Target, a bacterial transcription regulator with a PadR N-terminal domain: MATAVPALSYTGLFVLQALERGHRFGFDIMDVTGLPSGTIYPALRRLEALALVRSDWEPNHRAREEGRPRRRYYELTPAGRRRLGEAEVRYRALGRLFARRSSS

Starting nanobody: QVQLQESGGGLVQAGGSLRLSCAASGRTSSINAMGWFRQAPGKEREFVTAIDLRDGDTNYADSVKGRFTISRDNAKNTAYLQMNSLKPEDTAVYYCAGEGDRYAIMDGRPAYWGQGTQVTVSS

Both chains are numbered sequentially, without an antibody numbering scheme. The site combines a helical face (Phe27, Asp31, Ser37, Tyr41, Pro42, Arg45) with strand residues Trp57 and Arg72 and the loop around Pro69. The starting nanobody engages it almost entirely through CDR3. All structures and binding outcomes here are predictions, with no affinity measurements behind them.

Substitutions are always in the nanobody, and their contact partners are in the target. Each variant is compared with its parent, the best design so far.

## Variant 1: Y103A/D107M

In CDR3, Tyr103 lies against Tyr41, Arg45 and Arg72. Asp107 touches Phe27 and hydrogen-bonds to Tyr41 and the Arg72 backbone. The variant is far inferior by the score and has no reliable pose. Losing a ring and two hydrogen bonds together may remove too much.

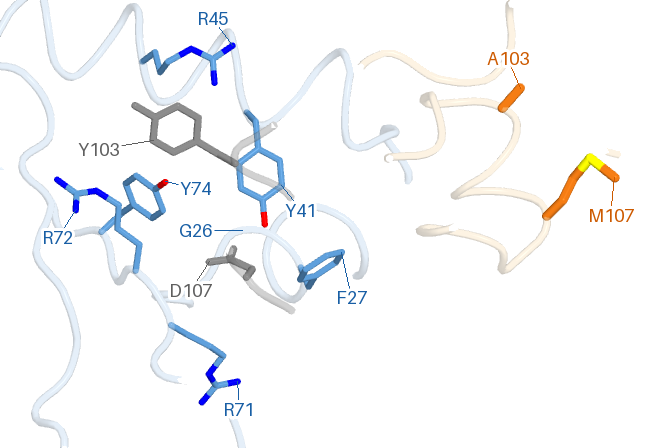
Y103A/D107M on the parent's pose near Phe27, Tyr41 and Arg72, with old side chains gray, new ones orange and target residues blue. The close-ups each come from a single predicted structure, whose polar contacts are dashed; the discussion ignores those that don't recur across predictions.

## Variant 2: A104L/D107G

Ala104 sits against Phe27 and Tyr41, both also partners of Asp107. Predicted binding is much worse, and the placement is uncertain. Leucine may crowd the rings, while glycine cannot supply aspartate's side-chain hydrogen bonds.

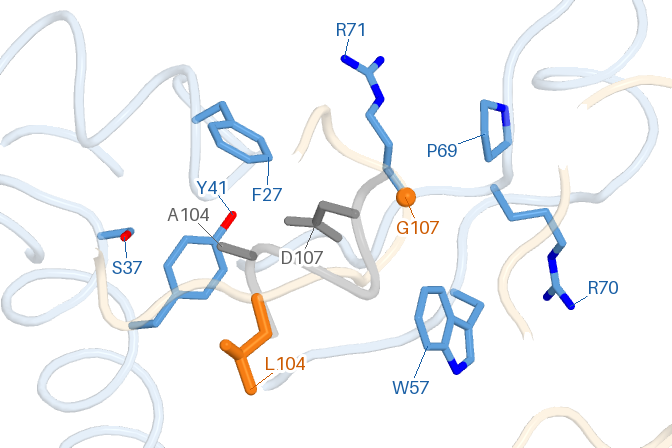
A104L/D107G on the parent's pose, near Phe27 and Tyr41.

## Variant 3: E99Q/Y103W

Glu99 hydrogen-bonds to Ser37, and Tyr103 meets Tyr41, Arg45 and Arg72. This pair is far inferior by the score, with no convincing complex. The lost charge or the larger ring could be responsible.

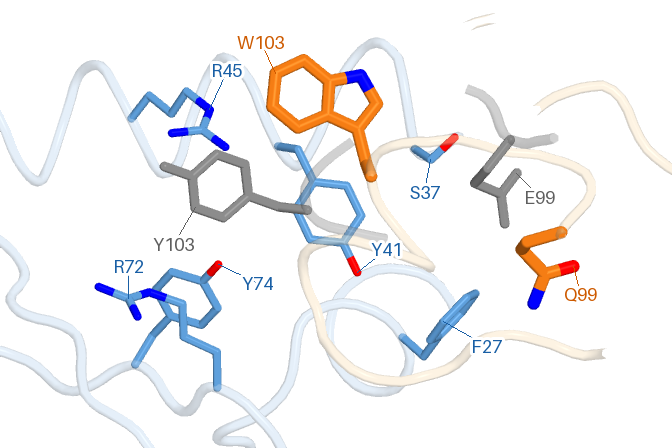
E99Q/Y103W with Ser37, Tyr41, Arg45 and Arg72.

## Variant 4: R54S/G100I

Arg54, in CDR2, has no stable partner, while Gly100 hydrogen-bonds to Ser37 through its backbone. The variant is predicted to bind better and becomes the parent.

Ser54 stays unengaged, but Ile100 now covers Gly38 and Pro42, plausibly a useful nonpolar contact. The pose also shifts: framework Phe47 reaches Pro69, Tyr103 trades Tyr41 for Trp57, Glu44 leaves Gly67, and Glu99 loses its packing against Ser37. Neither substitution can be credited alone.

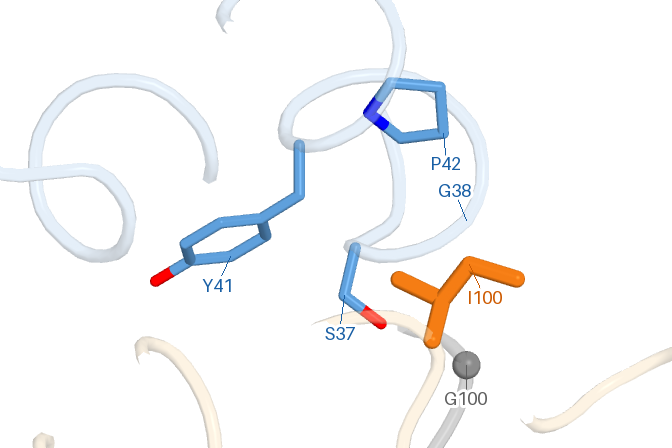
G100I with Ser37, Gly38, Tyr41 and Pro42.

## Variant 5: Y103V

Tyr103 now rests against Trp57 and Arg72. Replacing it alone gives a variant far superior by the score, and valine is carried forward. Val103 keeps both partners and adds Tyr41, which Ile100 also reaches. The compact side chain probably lets the loop settle more snugly against Tyr41.

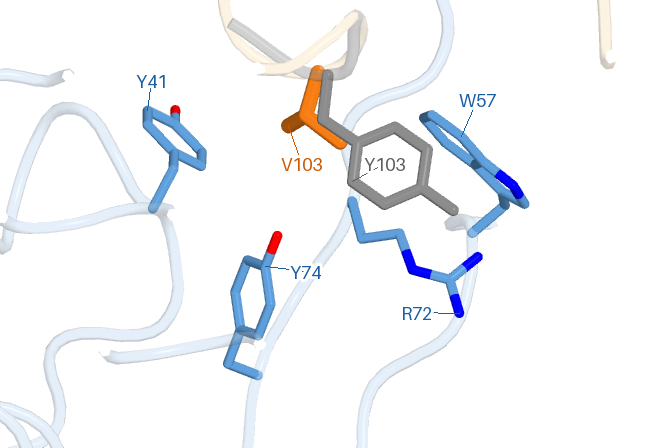
Y103V with Tyr41, Trp57 and Arg72.

## Variant 6: R102V/V103L

Arg102 only grazes Trp57, while Val103 contacts Tyr41, Trp57 and Arg72. The pair is predicted to bind much worse. Val102 has no lasting contact, Leu103 keeps valine's partners, and Ile100 loses Tyr41. Leucine may hold the loop away, though Arg102 could matter more than its contacts suggest.

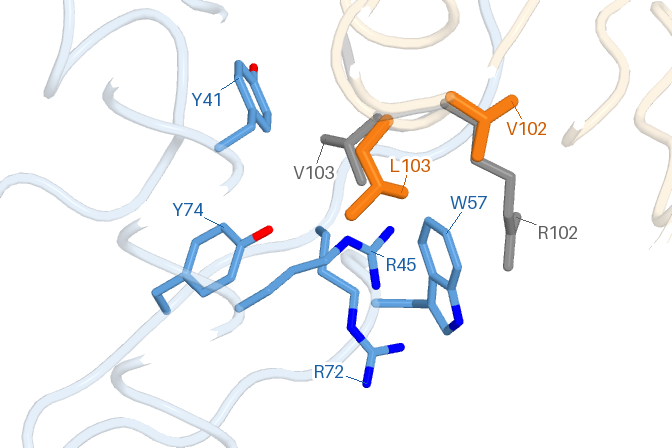
R102V/V103L with Tyr41, Trp57 and Arg72.

## Variant 7: D101E/R109D

Asp101 lies against Tyr41 and forms a salt bridge with Arg45. Arg109 touches Phe27 and pairs with Asp31. The result is far inferior by the score, without a dependable pose. Aspartate at 109 would likely repel Asp31, and glutamate may overshoot at 101.

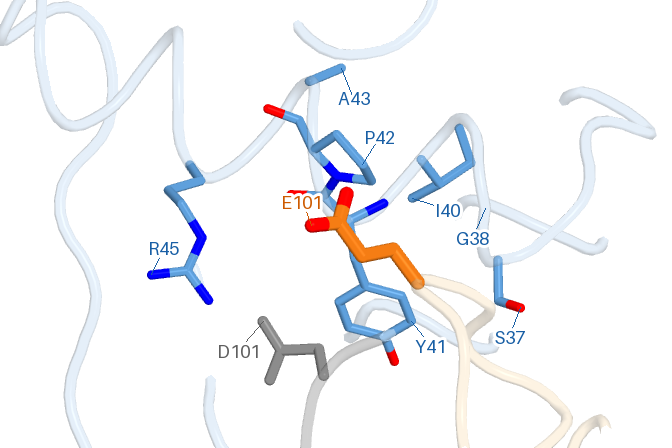
D101E on the parent's pose, near Tyr41, Pro42 and Arg45.

## Variant 8: N59L/D101I

Asn59, in CDR2, brushes Trp57, and Asp101 meets Tyr41 and Arg45. Predicted binding is far worse, and the pose is unresolved. Isoleucine cannot pair with Arg45, a likely cost, though Leu59 may contribute.

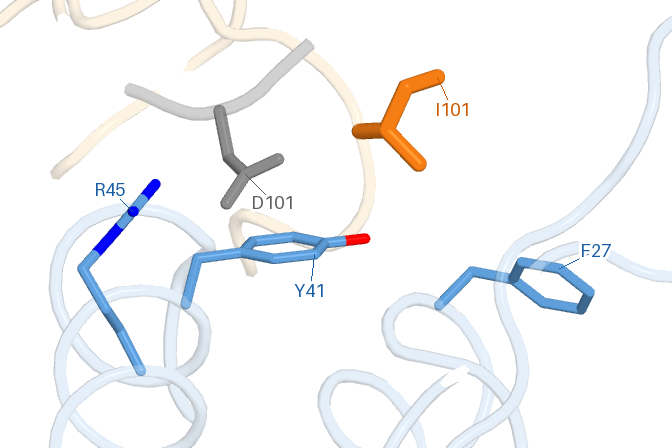
D101I on the parent's pose, near Tyr41 and Arg45.

## Variant 9: E99D/M106L

Glu99 hydrogen-bonds to Ser37, and Met106 lies across Trp57 and Pro69. The variant is superior by the score and becomes the parent. Both new residues keep these partners, while Ile100 loses Tyr41, so the contacts do not explain the gain. Shorter, less flexible side chains may cost less to order.

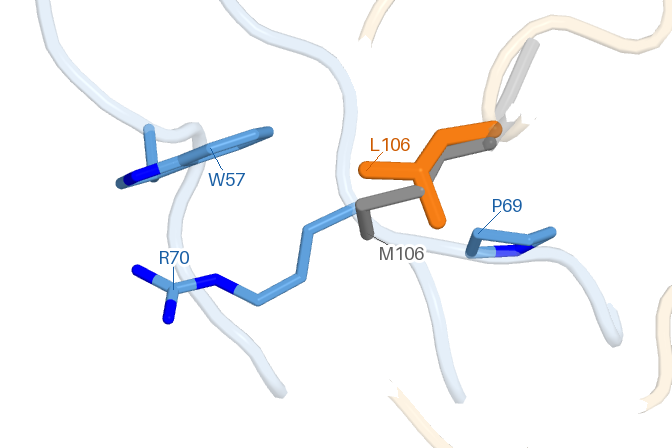
M106L with Trp57, Pro69 and Arg70.

## Variant 10: S54R/V103Y

Ser54 has no regular partner, and Val103 now contacts Tyr41 and Arg72. Restoring both starting residues is predicted to worsen binding. Arg54 remains unengaged, yet Tyr103 adds Trp57, Ile100 regains Gly38, and Asp107 recovers a hydrogen bond to Tyr41. The added contacts do not explain the decline, but it agrees with the earlier preference for valine.

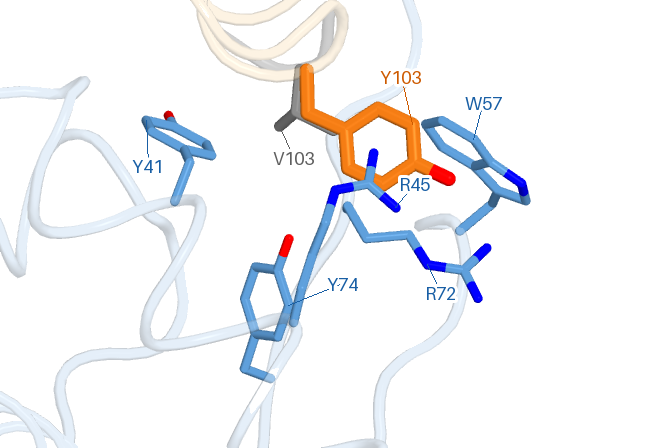
V103Y with Tyr41, Arg45, Trp57 and Arg72.

## Variant 11: V103Y/A111E

Val103 meets Tyr41 and Arg72, while Ala111 skims Ser37. This variant is far inferior by the score. Tyr103 again adds Trp57 and Asp107 bonds to Tyr41, but Glu111 only brushes Ser37 and Gly38. A charge without a partner may add to the cost of tyrosine.

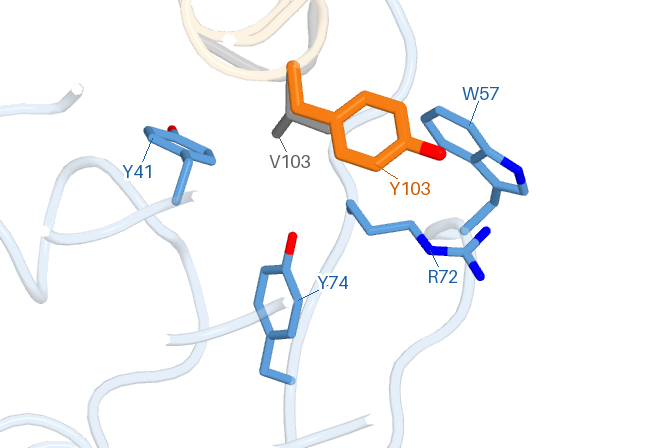
V103Y with Tyr41, Trp57, Arg72 and Tyr74.

## Variant 12: A104G/L106E

Ala104 contacts Tyr41, and Leu106 covers Trp57 and Pro69. The pair is predicted to bind much worse and cannot be placed with confidence. Glycine may loosen the loop, and glutamate probably suits that nonpolar patch poorly.

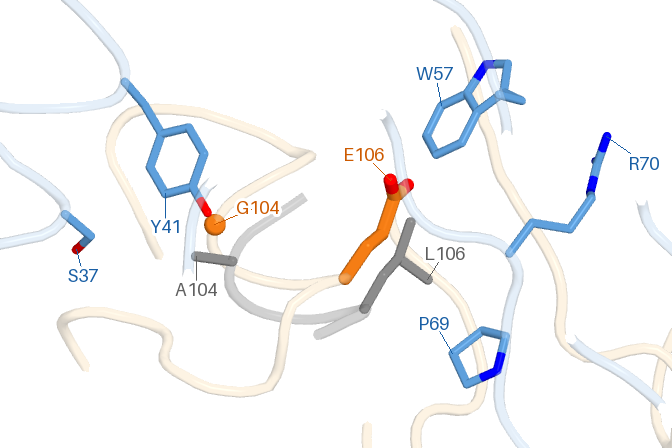
A104G/L106E on either side of the loop residue 105, shown with Tyr41, Trp57 and Pro69.

## Variant 13: D101E/A104E

Asp101 and Ala104 both touch Tyr41, with Asp101 also bridging to Arg45. The variant is far inferior by the score, and its pose is doubtful. Glutamate keeps the charge at 101 but changes the reach, while at 104 it may crowd Tyr41.

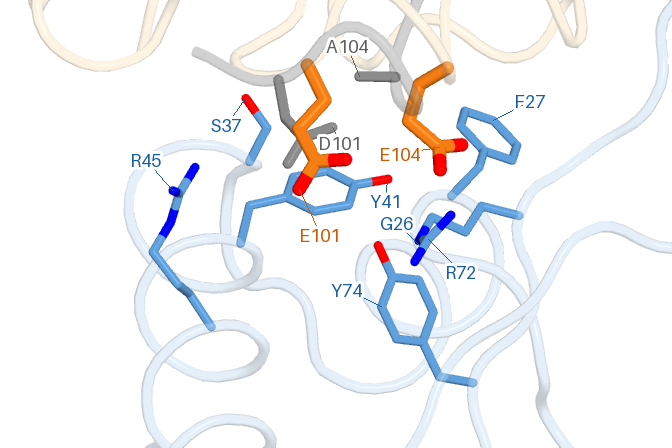
D101E/A104E with Phe27, Tyr41 and Arg45.

## Variant 14: R109H

Arg109 forms a salt bridge with Asp31. With histidine there, the nanobody is predicted to bind worse. His109 rests against Phe27, but the bridge is gone. Ring contact apparently does not compensate for arginine's charge and reach.

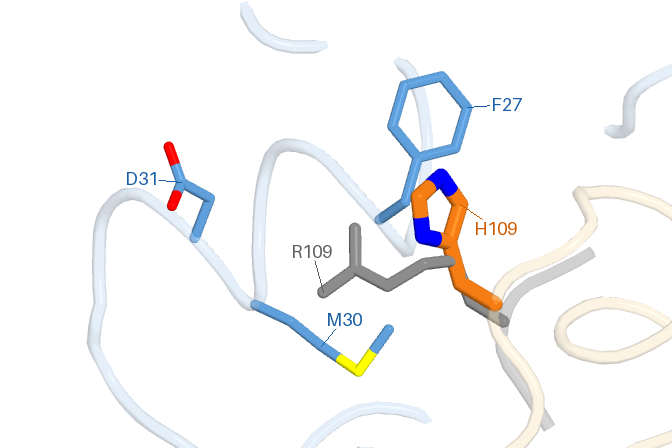
R109H with Phe27, Met30 and Asp31.

## Variant 15: I100G/V103Y

Ile100 covers Pro42, and Val103 contacts Tyr41 and Arg72. This double reversion is inferior by the score. Gly100 holds no steady contact, while Tyr103 adds Trp57 and Asp107 again bonds to Tyr41. Uncovering Pro42 may hurt, but tyrosine alone could account for the decline.

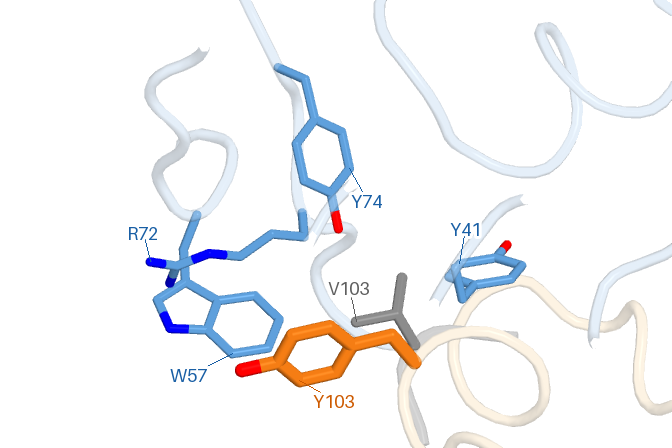
V103Y beside Tyr41, Trp57 and Arg72.

## Variant 16: D101A/L106I

Asp101 contacts Tyr41 and Arg45, and Leu106 contacts Trp57 and Pro69. Predicted binding is much worse. Ile106 keeps both partners and Ala101 still touches Tyr41, but the Arg45 salt bridge disappears. That is the likeliest cause, although isoleucine's branching could also matter.

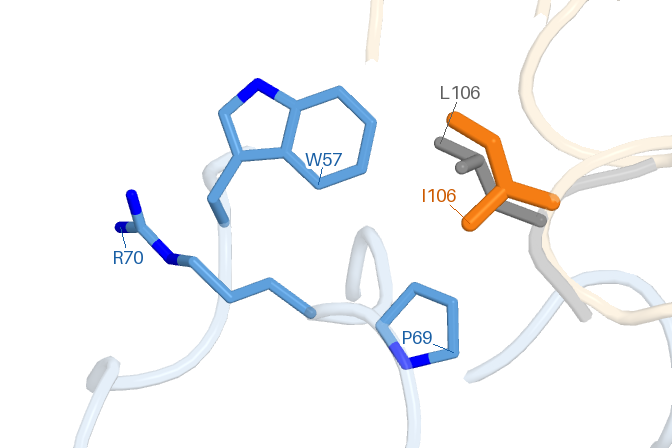
L106I with Trp57, Pro69 and Arg70.

## Variant 17: A104R/R109K

Ala104 sits against Tyr41, and Arg109 pairs with Asp31. The variant is far inferior by the score and has no trustworthy pose. Lysine preserves the charge at 109, so arginine's bulk at 104 is the stronger suspect, though neither is tested alone.

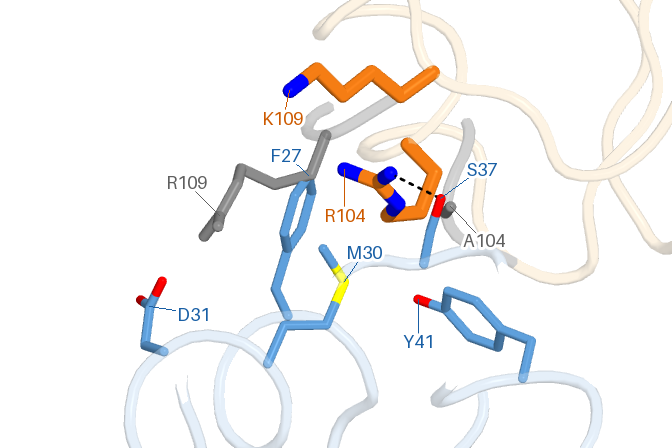
A104R/R109K with Phe27, Asp31 and Tyr41.

## What this target wants

The best design is variant 9, which carries R54S/E99D/G100I/Y103V/M106L. It is far superior to the start by the score, and its interface is modelled with confidence.

Final nanobody: QVQLQESGGGLVQAGGSLRLSCAASGRTSSINAMGWFRQAPGKEREFVTAIDLSDGDTNYADSVKGRFTISRDNAKNTAYLQMNSLKPEDTAVYYCAGDIDRVAILDGRPAYWGQGTQVTVSS

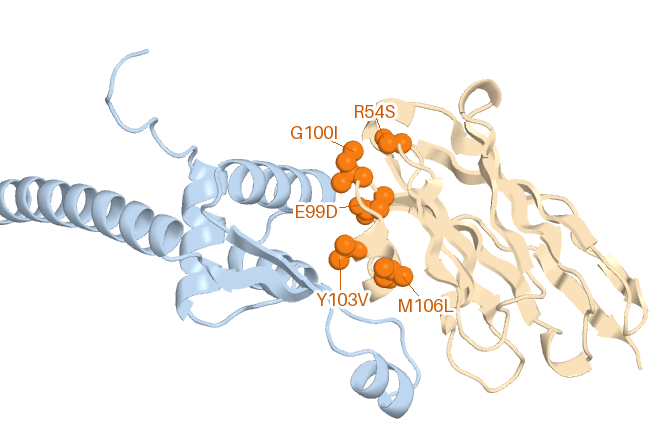
The final complex, with the target pale blue, the nanobody pale orange and side chains that differ from the start as orange spheres.

The predictions favor a compact, nonpolar CDR3 surface around the target's Tyr41. The clearest preference is valine over tyrosine at nanobody position 103. Beside it, the favored design has Ala104 against Tyr41, Ile100 over Pro42 and Leu106 across Trp57 and Pro69.

Polar residues complete the fit: Asp101 pairs with the target's Arg45, Arg109 with Asp31, and Asp99 hydrogen-bonds to Ser37. Asp107 lies against Phe27. From the framework, Phe47 meets Pro69 and Asp62 pairs with Arg64, though neither position is varied.

The predictions disfavor larger side chains at 103, any tested replacement of Ala104, Asp101 or Asp107, a charge at 106, and loss of the salt bridge from 109. Most of these warnings come from paired substitutions, so they are less certain than the single changes at 103 and 109. Close fit and matched charges appear to matter more here than additional contacts.